# A Nanobody on a Cupin Domain, Mutation by Mutation

The target is a cupin type-2 domain-containing protein from Paenibacillus, and the binder is a nanobody of 115 residues.

Target sequence: MDIQHFSAGPHPHPYPNSPFTKKILFQEPGRVVFVLTFDPGQQLPVHKHPGACLYATLLEGAGTVYADGQGVEIAHGQAIRVSGEEEFSYRSREHSKSVLYVTLIQS

Starting nanobody, the first working design: EVQLVESGGGLVQAGESLRLSCAASGSLSNVWQVGWYRQPPGKQREGVAAIFIDESTYYAESVKGRFAISKANAKNTVYLQMNSLRPEDTAVYYCKVDDDWGDYWGQGTQVTVSS

Predicted complex (target, then binder):
Amino acid sequence: MDIQHFSAGPHPHPYPNSPFTKKILFQEPGRVVFVLTFDPGQQLPVHKHPGACLYATLLEGAGTVYADGQGVEIAHGQAIRVSGEEEFSYRSREHSKSVLYVTLIQS
Amino acid sequence: EVQLVESGGGLVQAGESLRLSCAASGSLSNVWQVGWYRQPPGKQREGVAAIFIDESTYYAESVKGRFAISKANAKNTVYLQMNSLRPEDTAVYYCKVDDDWGDYWGQGTQVTVSS
Repeated sequence: MDIQHFSAGPHPHPYPNSPFTKKILFQEPGRVVFVLTFDPGQQLPVHKHPGACLYATLLEGAGTVYADGQGVEIAHGQAIRVSGEEEFSYRSREHSKSVLYVTLIQS
Repeated sequence: EVQLVESGGGLVQAGESLRLSCAASGSLSNVWQVGWYRQPPGKQREGVAAIFIDESTYYAESVKGRFAISKANAKNTVYLQMNSLRPEDTAVYYCKVDDDWGDYWGQGTQVTVSS
């Protein structure tokens, strides 16, 4: 059993003006688990994960998930599944931080 | 799964310029960040410059105005233009790429700046 600790609050980053922060919790063949932290209004730009599937749970905050340009509001405790063939992005709500727990699995 | 190979290091005199290259085995168009770190003799590795997925850039204060990072997506290559080099810039320079799947490092290229 391996336990990884992370904090949703501010922490040092070598590039302090990064548009969001990522912390890898577990990295294994064909899968990775990581946490994305967003300040209010920050976003993860559009991208795809070809050959993989993305599962994410919002642990804190609220925002909009976009899949192929179609936006859906999500809040604390909600989970999503996005095919790697879909364009994916996320935007934290203007007055909310977000902590997004992500698992990426190769198909 | 991205392999990185740095080149362009060498021995130069203070005030001269060098251009480092980092060739990637895969696309750099959708990476989360790409950048350069350096490890001076007897010191810990430190961040030098980066390009993030939103195309914004970062420079360490010690190199701001002297170094320029750029990315050629058609060539899967990242560059570091280093001008007005100082003896303090002597280090092994490493390329790093960060994507959804992980962080990848090159093997490094030595830059030595003599006075």

Both chains are numbered sequentially from their first residue, not by an antibody scheme. Structures and effects alike are computed, not measured: each effect comes from comparing how a structure prediction model scores the interfaces.

## CDR3 beside Lys22 and Ile24

The first mutant has asparagine in place of the binder's Asp103, in CDR3. It is expected to bind about as well as the starting design, which remains the working design. Asp103 only grazes the target's Lys22 and Ile24, and Asn103 still grazes Ile24. Nearby, the binder's Trp101 loses its packing on Ile105. The mutation removes a negative charge, but probably from a spot where contact is too slight for that to matter much.

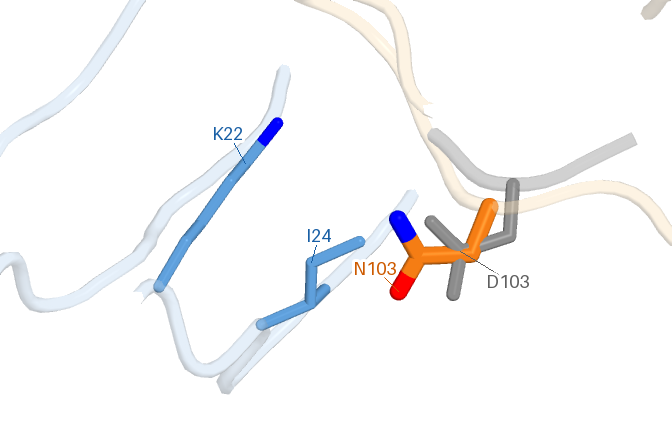
Asparagine in place of Asp103, with the old side chain gray, the new one orange, and the target's Lys22 and Ile24 blue. These views use one predicted model apiece and draw its polar contacts as dashes; the text follows the consensus of the predictions, so the two can differ.

## CDR1 around Val31 and Trp32

Next comes isoleucine in place of Val31, in CDR1. This mutant is expected to be a stronger binder, and it becomes the working design. Neither side chain has a steady contact with the target, so the contacts at position 31 don't explain the gain. The visible changes are in its neighbors. The binder's Asn30 now packs on His47, and its side chain hydrogen-bonds to the backbone of Lys48. Trp32 gives up Phe34, Tyr58 gives up Asn17, and Trp101 gives up Ile105. Perhaps the slightly larger side chain helps CDR1 settle, though that is only an inference.

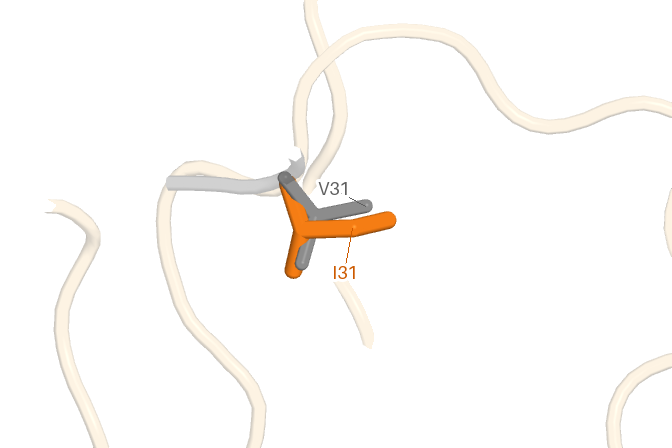
Isoleucine in place of Val31, where no target residue is close enough to be drawn.

The following mutant puts serine in place of Trp32, also in CDR1. It is predicted to be a weaker binder, and the working design stays as it was. Trp32 packs on the target's Phe20, Lys22, Leu36 and Leu44. With Ser32 the model can't place the residue reliably against the target, so no new contacts can be read. The likely cost is the large aromatic surface, which a small polar side chain can't replace.

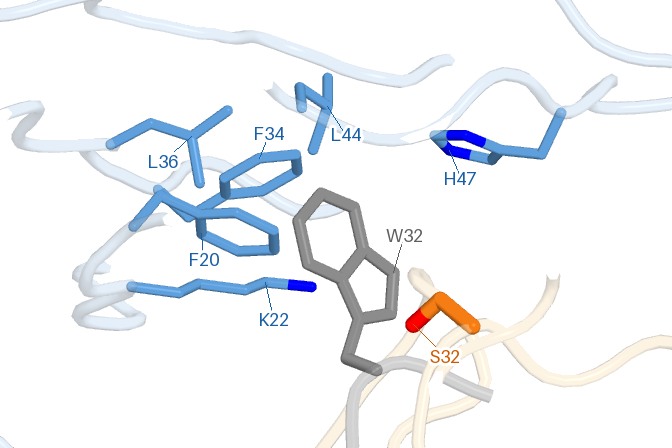
Serine in place of Trp32, near the target's Phe20, Lys22, Phe34, Leu36, Leu44 and His47.

## CDR2 along the proline-rich loop

In CDR2, threonine takes the place of Ile53. The mutant is expected to be a weaker binder and is set aside. Ile53 packs on Phe20, Leu44 and Pro45 of the target, whereas Thr53 makes only light contact with Pro45 and Val46. The surroundings shift too. Ala49 gains a backbone hydrogen bond to Tyr15, and Tyr58 gains packing on Asn17. Phe52 gains Phe20 but loses Tyr15 and Ser18, and Asp54 loses Pro19. A plausible reason for the drop is that threonine is more polar than isoleucine and covers less of this greasy patch.

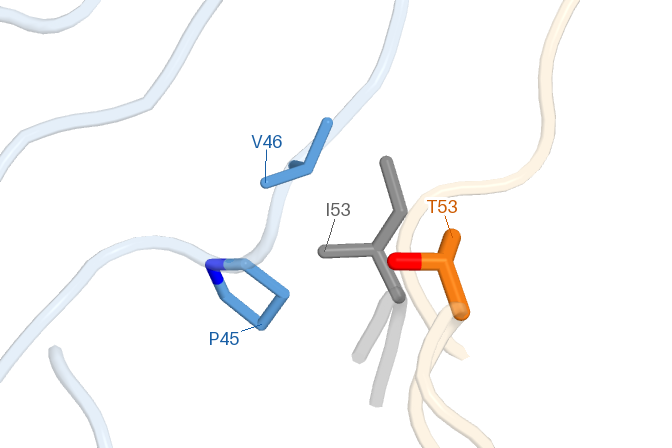
Threonine in place of Ile53, with the old binder laid onto the new pose, near the target's Pro45 and Val46.

Four mutations then arrive together: proline in place of Phe52, asparagine in place of Asp54, serine in place of Tyr58, and proline in place of Asp99. The first three are in CDR2 and the last is in CDR3. The combined mutant is predicted to bind less strongly, so the working design is kept.

Phe52 packs on His13, Tyr15, Ser18 and Pro19, while Pro52 keeps only Pro19. Asp54 packs on Pro19 and Pro45, and Asn54 has no steady contact. Tyr58 packs on Tyr15 and Pro16, while the side chain of Ser58 instead hydrogen-bonds to the backbone of Pro16. At position 99, the backbone hydrogen bond to Lys22 survives the change. Elsewhere, Trp32 gains Phe34 and His47 but loses Leu36, and Gly102 gains a backbone hydrogen bond to Lys22. Asn30 loses His47, and Ile53 loses Phe20. Losing two aromatic rings may well hurt, but nothing here separates the four mutations.

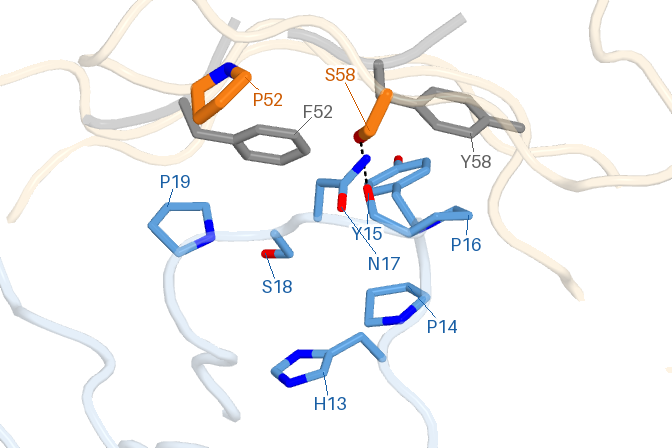
Proline in place of Phe52 and serine in place of Tyr58, along the target's loop from His13 to Pro19.

## CDR1 and the far edge of CDR2

Methionine in place of Gln33, in CDR1, gives a mutant with no clear predicted change in binding, and it isn't carried forward. Both side chains touch the target's Tyr15 only lightly. With so little contact before or after, swapping a polar side chain for a greasy one probably has little to act on.

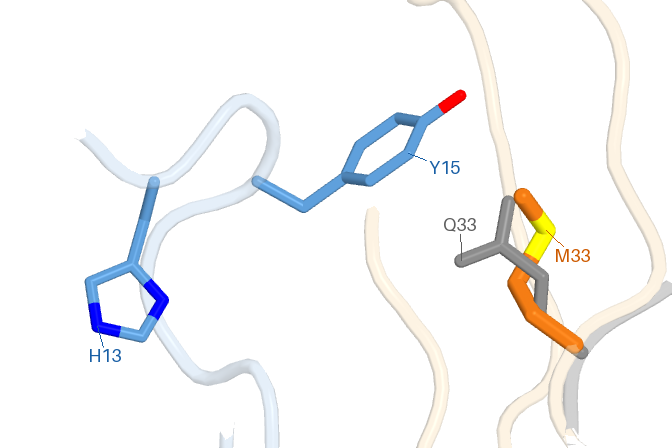
Methionine in place of Gln33, near the target's His13 and Tyr15.

Arginine in place of Tyr59, in CDR2, is also expected to leave binding much the same, and the working design stands. Neither residue makes a steady contact with the target. The one change listed is elsewhere, where Asp54 loses its packing on Pro45. The position seems to lie too far out for its size or charge to count for much.

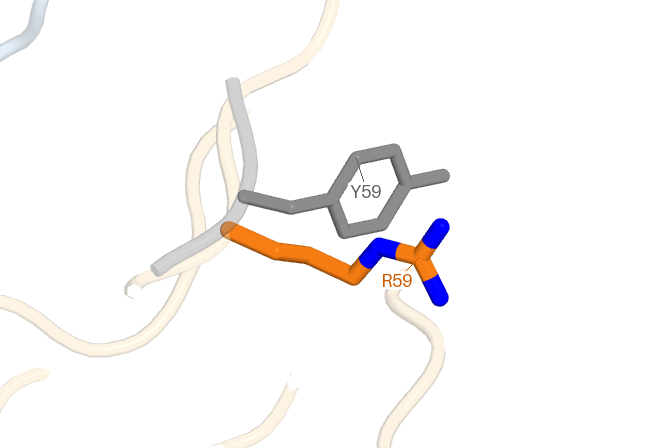
Arginine in place of Tyr59, where no target residue is close enough to be drawn.

Back in CDR1, the next mutant has proline in place of Asn30. It is expected to be a weaker binder and is dropped. Asn30 packs on His47, and its side chain hydrogen-bonds to the backbone of Lys48. Pro30 merely brushes Lys48. There are compensations: Ile31 now packs on His47, Phe52 packs on Asn17, and Thr57 forms a backbone hydrogen bond to Asn17. Trp32, however, loses Phe20, Lys22 and Leu36. Proline's side chain can't form a hydrogen bond, which may account for part of the loss.

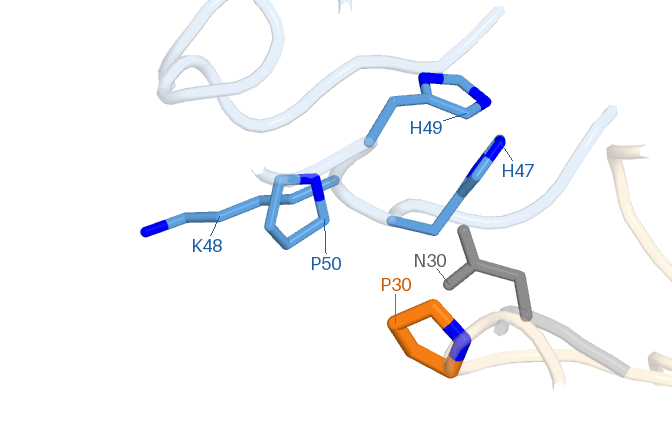
Proline in place of Asn30, near the target's His47, Lys48, His49 and Pro50.

## Three loops and Gln27

The next mutant combines methionine in place of Gln33, histidine in place of Ser56, asparagine in place of Gly102, and asparagine in place of Asp103. It is predicted to be a stronger binder, and all four mutations enter the working design.

Met33 and His56 have no steady contact with the target, where Gln33 had grazed Tyr15 and Ser56 had grazed Pro19. The clearer change is in CDR3. Gly102 lightly touches Ile24 and Gln27, while Asn102 hydrogen-bonds to Gln27. Asn103 now grazes the same two residues. The mutations at 33 and 103 each made little predicted difference alone, the latter in the starting design. The new polar contact at 102 is therefore a reasonable candidate for the gain, but neither it nor His56 has been tested alone.

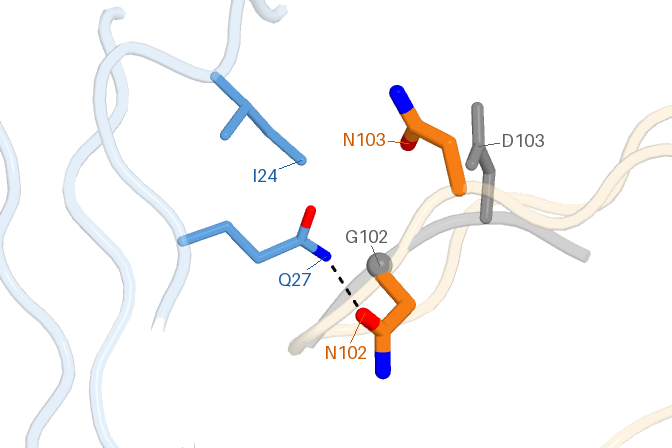
Asparagine in place of both Gly102 and Asp103, near the target's Ile24 and Gln27.

## CDR2 at Phe52

Tyrosine in place of Phe52 is expected to make no real difference, and the working design is unchanged. Phe52 packs on Tyr15, Ser18, Pro19 and Phe20. Tyr52 keeps the first three and loses Phe20, while the binder's Tyr37 loses Tyr15. The aromatic ring is retained, which may be why so little changes.

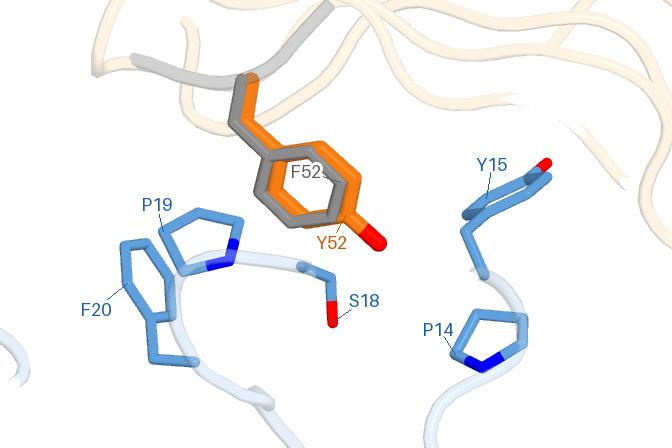
Tyrosine in place of Phe52, near the target's Pro14, Tyr15, Ser18, Pro19 and Phe20.

Asparagine in place of Phe52 is likewise predicted to bind about equally well, and it isn't adopted. Here the packing gives way to a hydrogen bond with Ser18. Met33 gains packing on Tyr15 and His56 gains it on Pro19, while Tyr37 again loses Tyr15. The new polar contact and the neighbors' packing may together offset the lost ring.

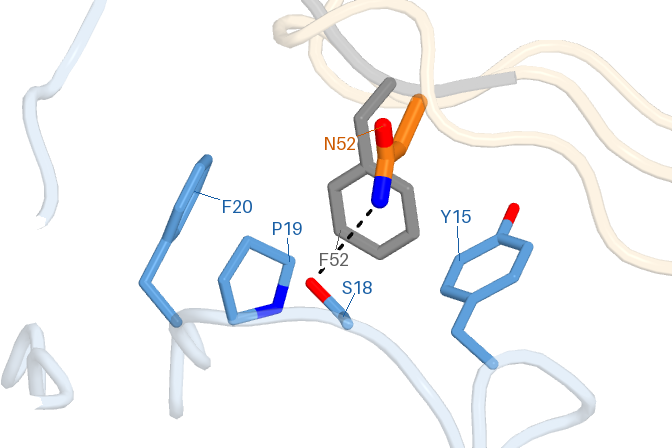
Asparagine in place of Phe52, near the target's Tyr15, Ser18, Pro19 and Phe20.

## From the Trp101 pocket back to CDR2

Another combined mutant has phenylalanine in place of Asn30, arginine in place of Tyr59, tyrosine in place of Trp101, and serine in place of Asn103. It is expected to be a much weaker binder, and none of it is kept.

Phe30 packs on His47 and His49 but loses the hydrogen bond to the backbone of Lys48. Arg59 and Ser103 lose only light contacts. In CDR3, Trp101 packs on Gly30, Arg31, Val32, Ala52, Leu104 and Gln106, with a backbone hydrogen bond to Gln27. Tyr101 keeps all of this except Ala52. Tyrosine's smaller ring may fill the site less well, but the contacts look too similar to explain so large a drop, and the four mutations can't be told apart.

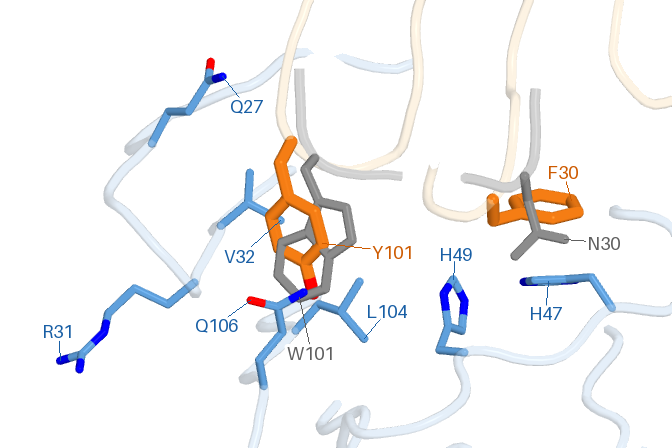
Tyrosine in place of Trp101 and phenylalanine in place of Asn30, near target residues including Gln27, Arg31, Val32, His47, His49, Leu104 and Gln106.

In CDR2, glutamate in place of Asp54 gives a mutant predicted to bind more weakly, so Asp54 stays. Both side chains pack on Pro19 and Pro45, and both carry a negative charge. The listed contacts don't explain the loss; the extra length of glutamate may simply fit less well.

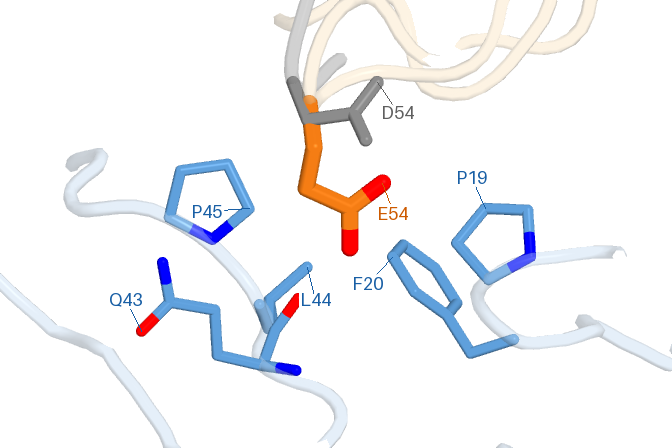
Glutamate in place of Asp54, near the target's Pro19, Phe20, Gln43, Leu44 and Pro45.

Tryptophan in place of Phe52 is expected to leave binding roughly where it was, and the working design doesn't change. Despite its size, Trp52 only grazes Tyr15, whereas Phe52 packs on four residues. The contacts alone would suggest a loss, so they don't account for this result.

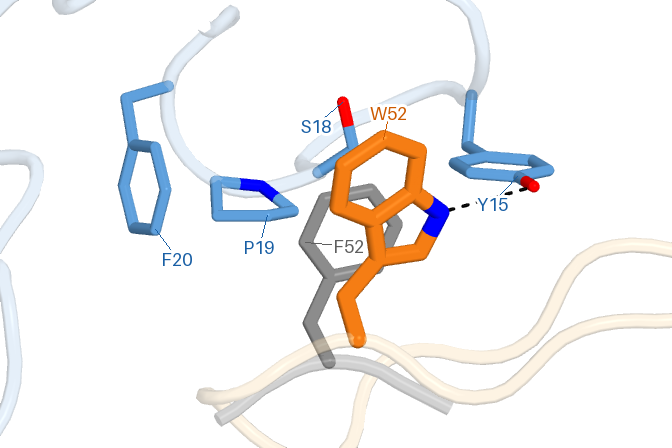
Tryptophan in place of Phe52, near the target's Tyr15, Ser18, Pro19 and Phe20.

## CDR1, CDR2 and CDR3 around His47 and His49

This mutant carries tyrosine in place of Trp32, serine in place of Phe52, glutamate in place of Asp100, and glutamine in place of Asn103. It is predicted to be a far weaker binder, and the working design is retained.

Beforehand, Trp32 packs on Phe20, Lys22, Phe34, Leu36, Leu44 and His47. Phe52 packs on Tyr15, Ser18, Pro19 and Phe20. Asp100 hydrogen-bonds to His49 and packs on Leu104, and Asn103 grazes Ile24 and Gln27. Afterwards the model can't settle any of the four new residues against the target. Shrinking the ring at position 32 may contribute, but the mutations weren't separated.

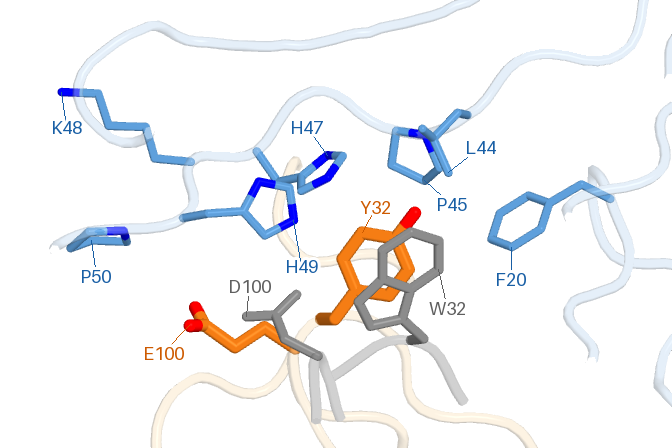
Tyrosine in place of Trp32 and glutamate in place of Asp100, near the target's Phe20, Leu44, Pro45, His47, Lys48, His49 and Pro50.

Threonine in place of Ile53 now appears in the newer working design. It is expected to be a weaker binder and isn't kept. Ile53 packs on Phe20 and Pro45; Thr53 holds on to Pro45 but loses Phe20. Asn30 also loses its packing on His47. As in the earlier background, the smaller greasy surface of threonine is a likely reason.

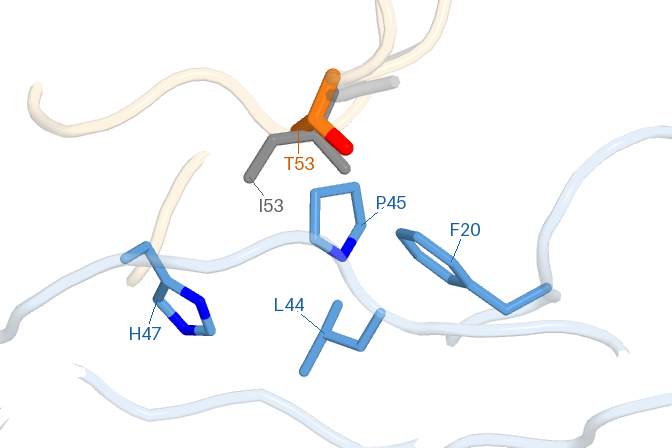
Threonine in place of Ile53, near the target's Phe20, Leu44, Pro45 and His47.

In CDR3, glycine takes the place of Asp100. This mutant is expected to be a much stronger binder, and it becomes the working design. Asp100 hydrogen-bonds to His49 and packs on Leu104, while Gly100 only brushes Lys22, Val32 and Leu104.

The gain therefore can't come from new side-chain contacts at position 100. Instead, the whole pose shifts. Trp32 gains a hydrogen bond to Tyr15 and packing on Pro45 while losing Lys22, and Met33 now packs on Tyr15. Asn30 loses both His47 and the backbone of Lys48. Removing a bulkier, charged side chain may let the nanobody settle closer to its preferred position.

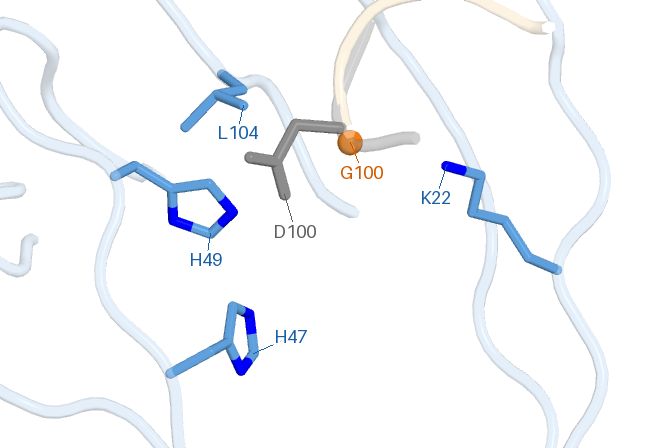
Glycine in place of Asp100, near the target's Lys22, His47, His49 and Leu104.

## The whole interface

The last working design is also the best overall, and is predicted to be a far stronger binder than the starting nanobody. It carries Ile31, Met33, His56, Gly100, Asn102 and Asn103.

Final sequence: EVQLVESGGGLVQAGESLRLSCAASGSLSNIWMVGWYRQPPGKQREGVAAIFIDEHTYYAESVKGRFAISKANAKNTVYLQMNSLRPEDTAVYYCKVDDGWNNYWGQGTQVTVSS

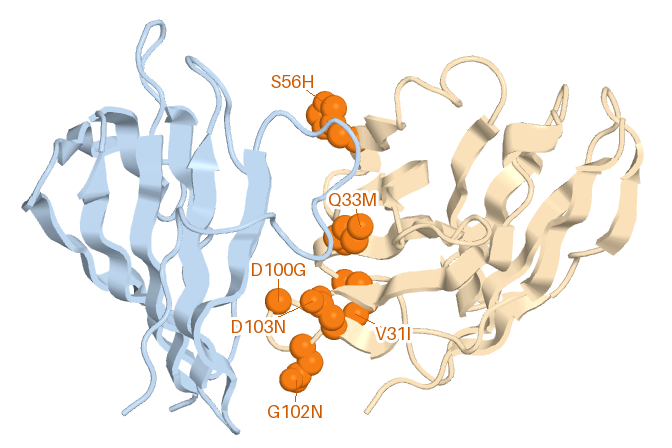
The whole final complex, with the target pale blue, the binder pale orange, and the side chains that differ from the start shown as orange spheres.

## What this target wants from a binder

The predictions favor a large aromatic side chain at position 32. In the final model, Trp32 packs on Phe20, Leu44, Pro45 and His47 and hydrogen-bonds to Tyr15. Serine there is predicted to weaken binding, and tyrosine appears only in a much weaker combination. Trp101 fills the other main site, around Gly30, Arg31, Ala52, Leu104, Ile105 and Gln106. Keeping it is sensible, though its replacement was never tested alone.

In CDR2, position 53 favors greasy isoleucine over threonine in both backgrounds tested, and position 54 favors aspartate over the longer glutamate. Position 52 is tolerant: tyrosine, asparagine and tryptophan all perform about as well as phenylalanine. Proline and serine there occur only in weaker combinations, so their own effects are unknown.

In CDR3, glycine is strongly favored over aspartate at position 100, even though it gives up a hydrogen bond. Asparagine at 102 offers Gln27 a polar partner and looks promising, but its benefit isn't isolated. In CDR1, isoleucine is favored over valine at 31 without touching the target. Proline at 30 is best avoided, although that was tested before the pose shifted and Asn30 lost its contacts.

The broader lesson is to protect the tryptophans and the greasy contact at 53, and to judge a mutation by what it does to the whole pose, not just by the contacts it adds or removes.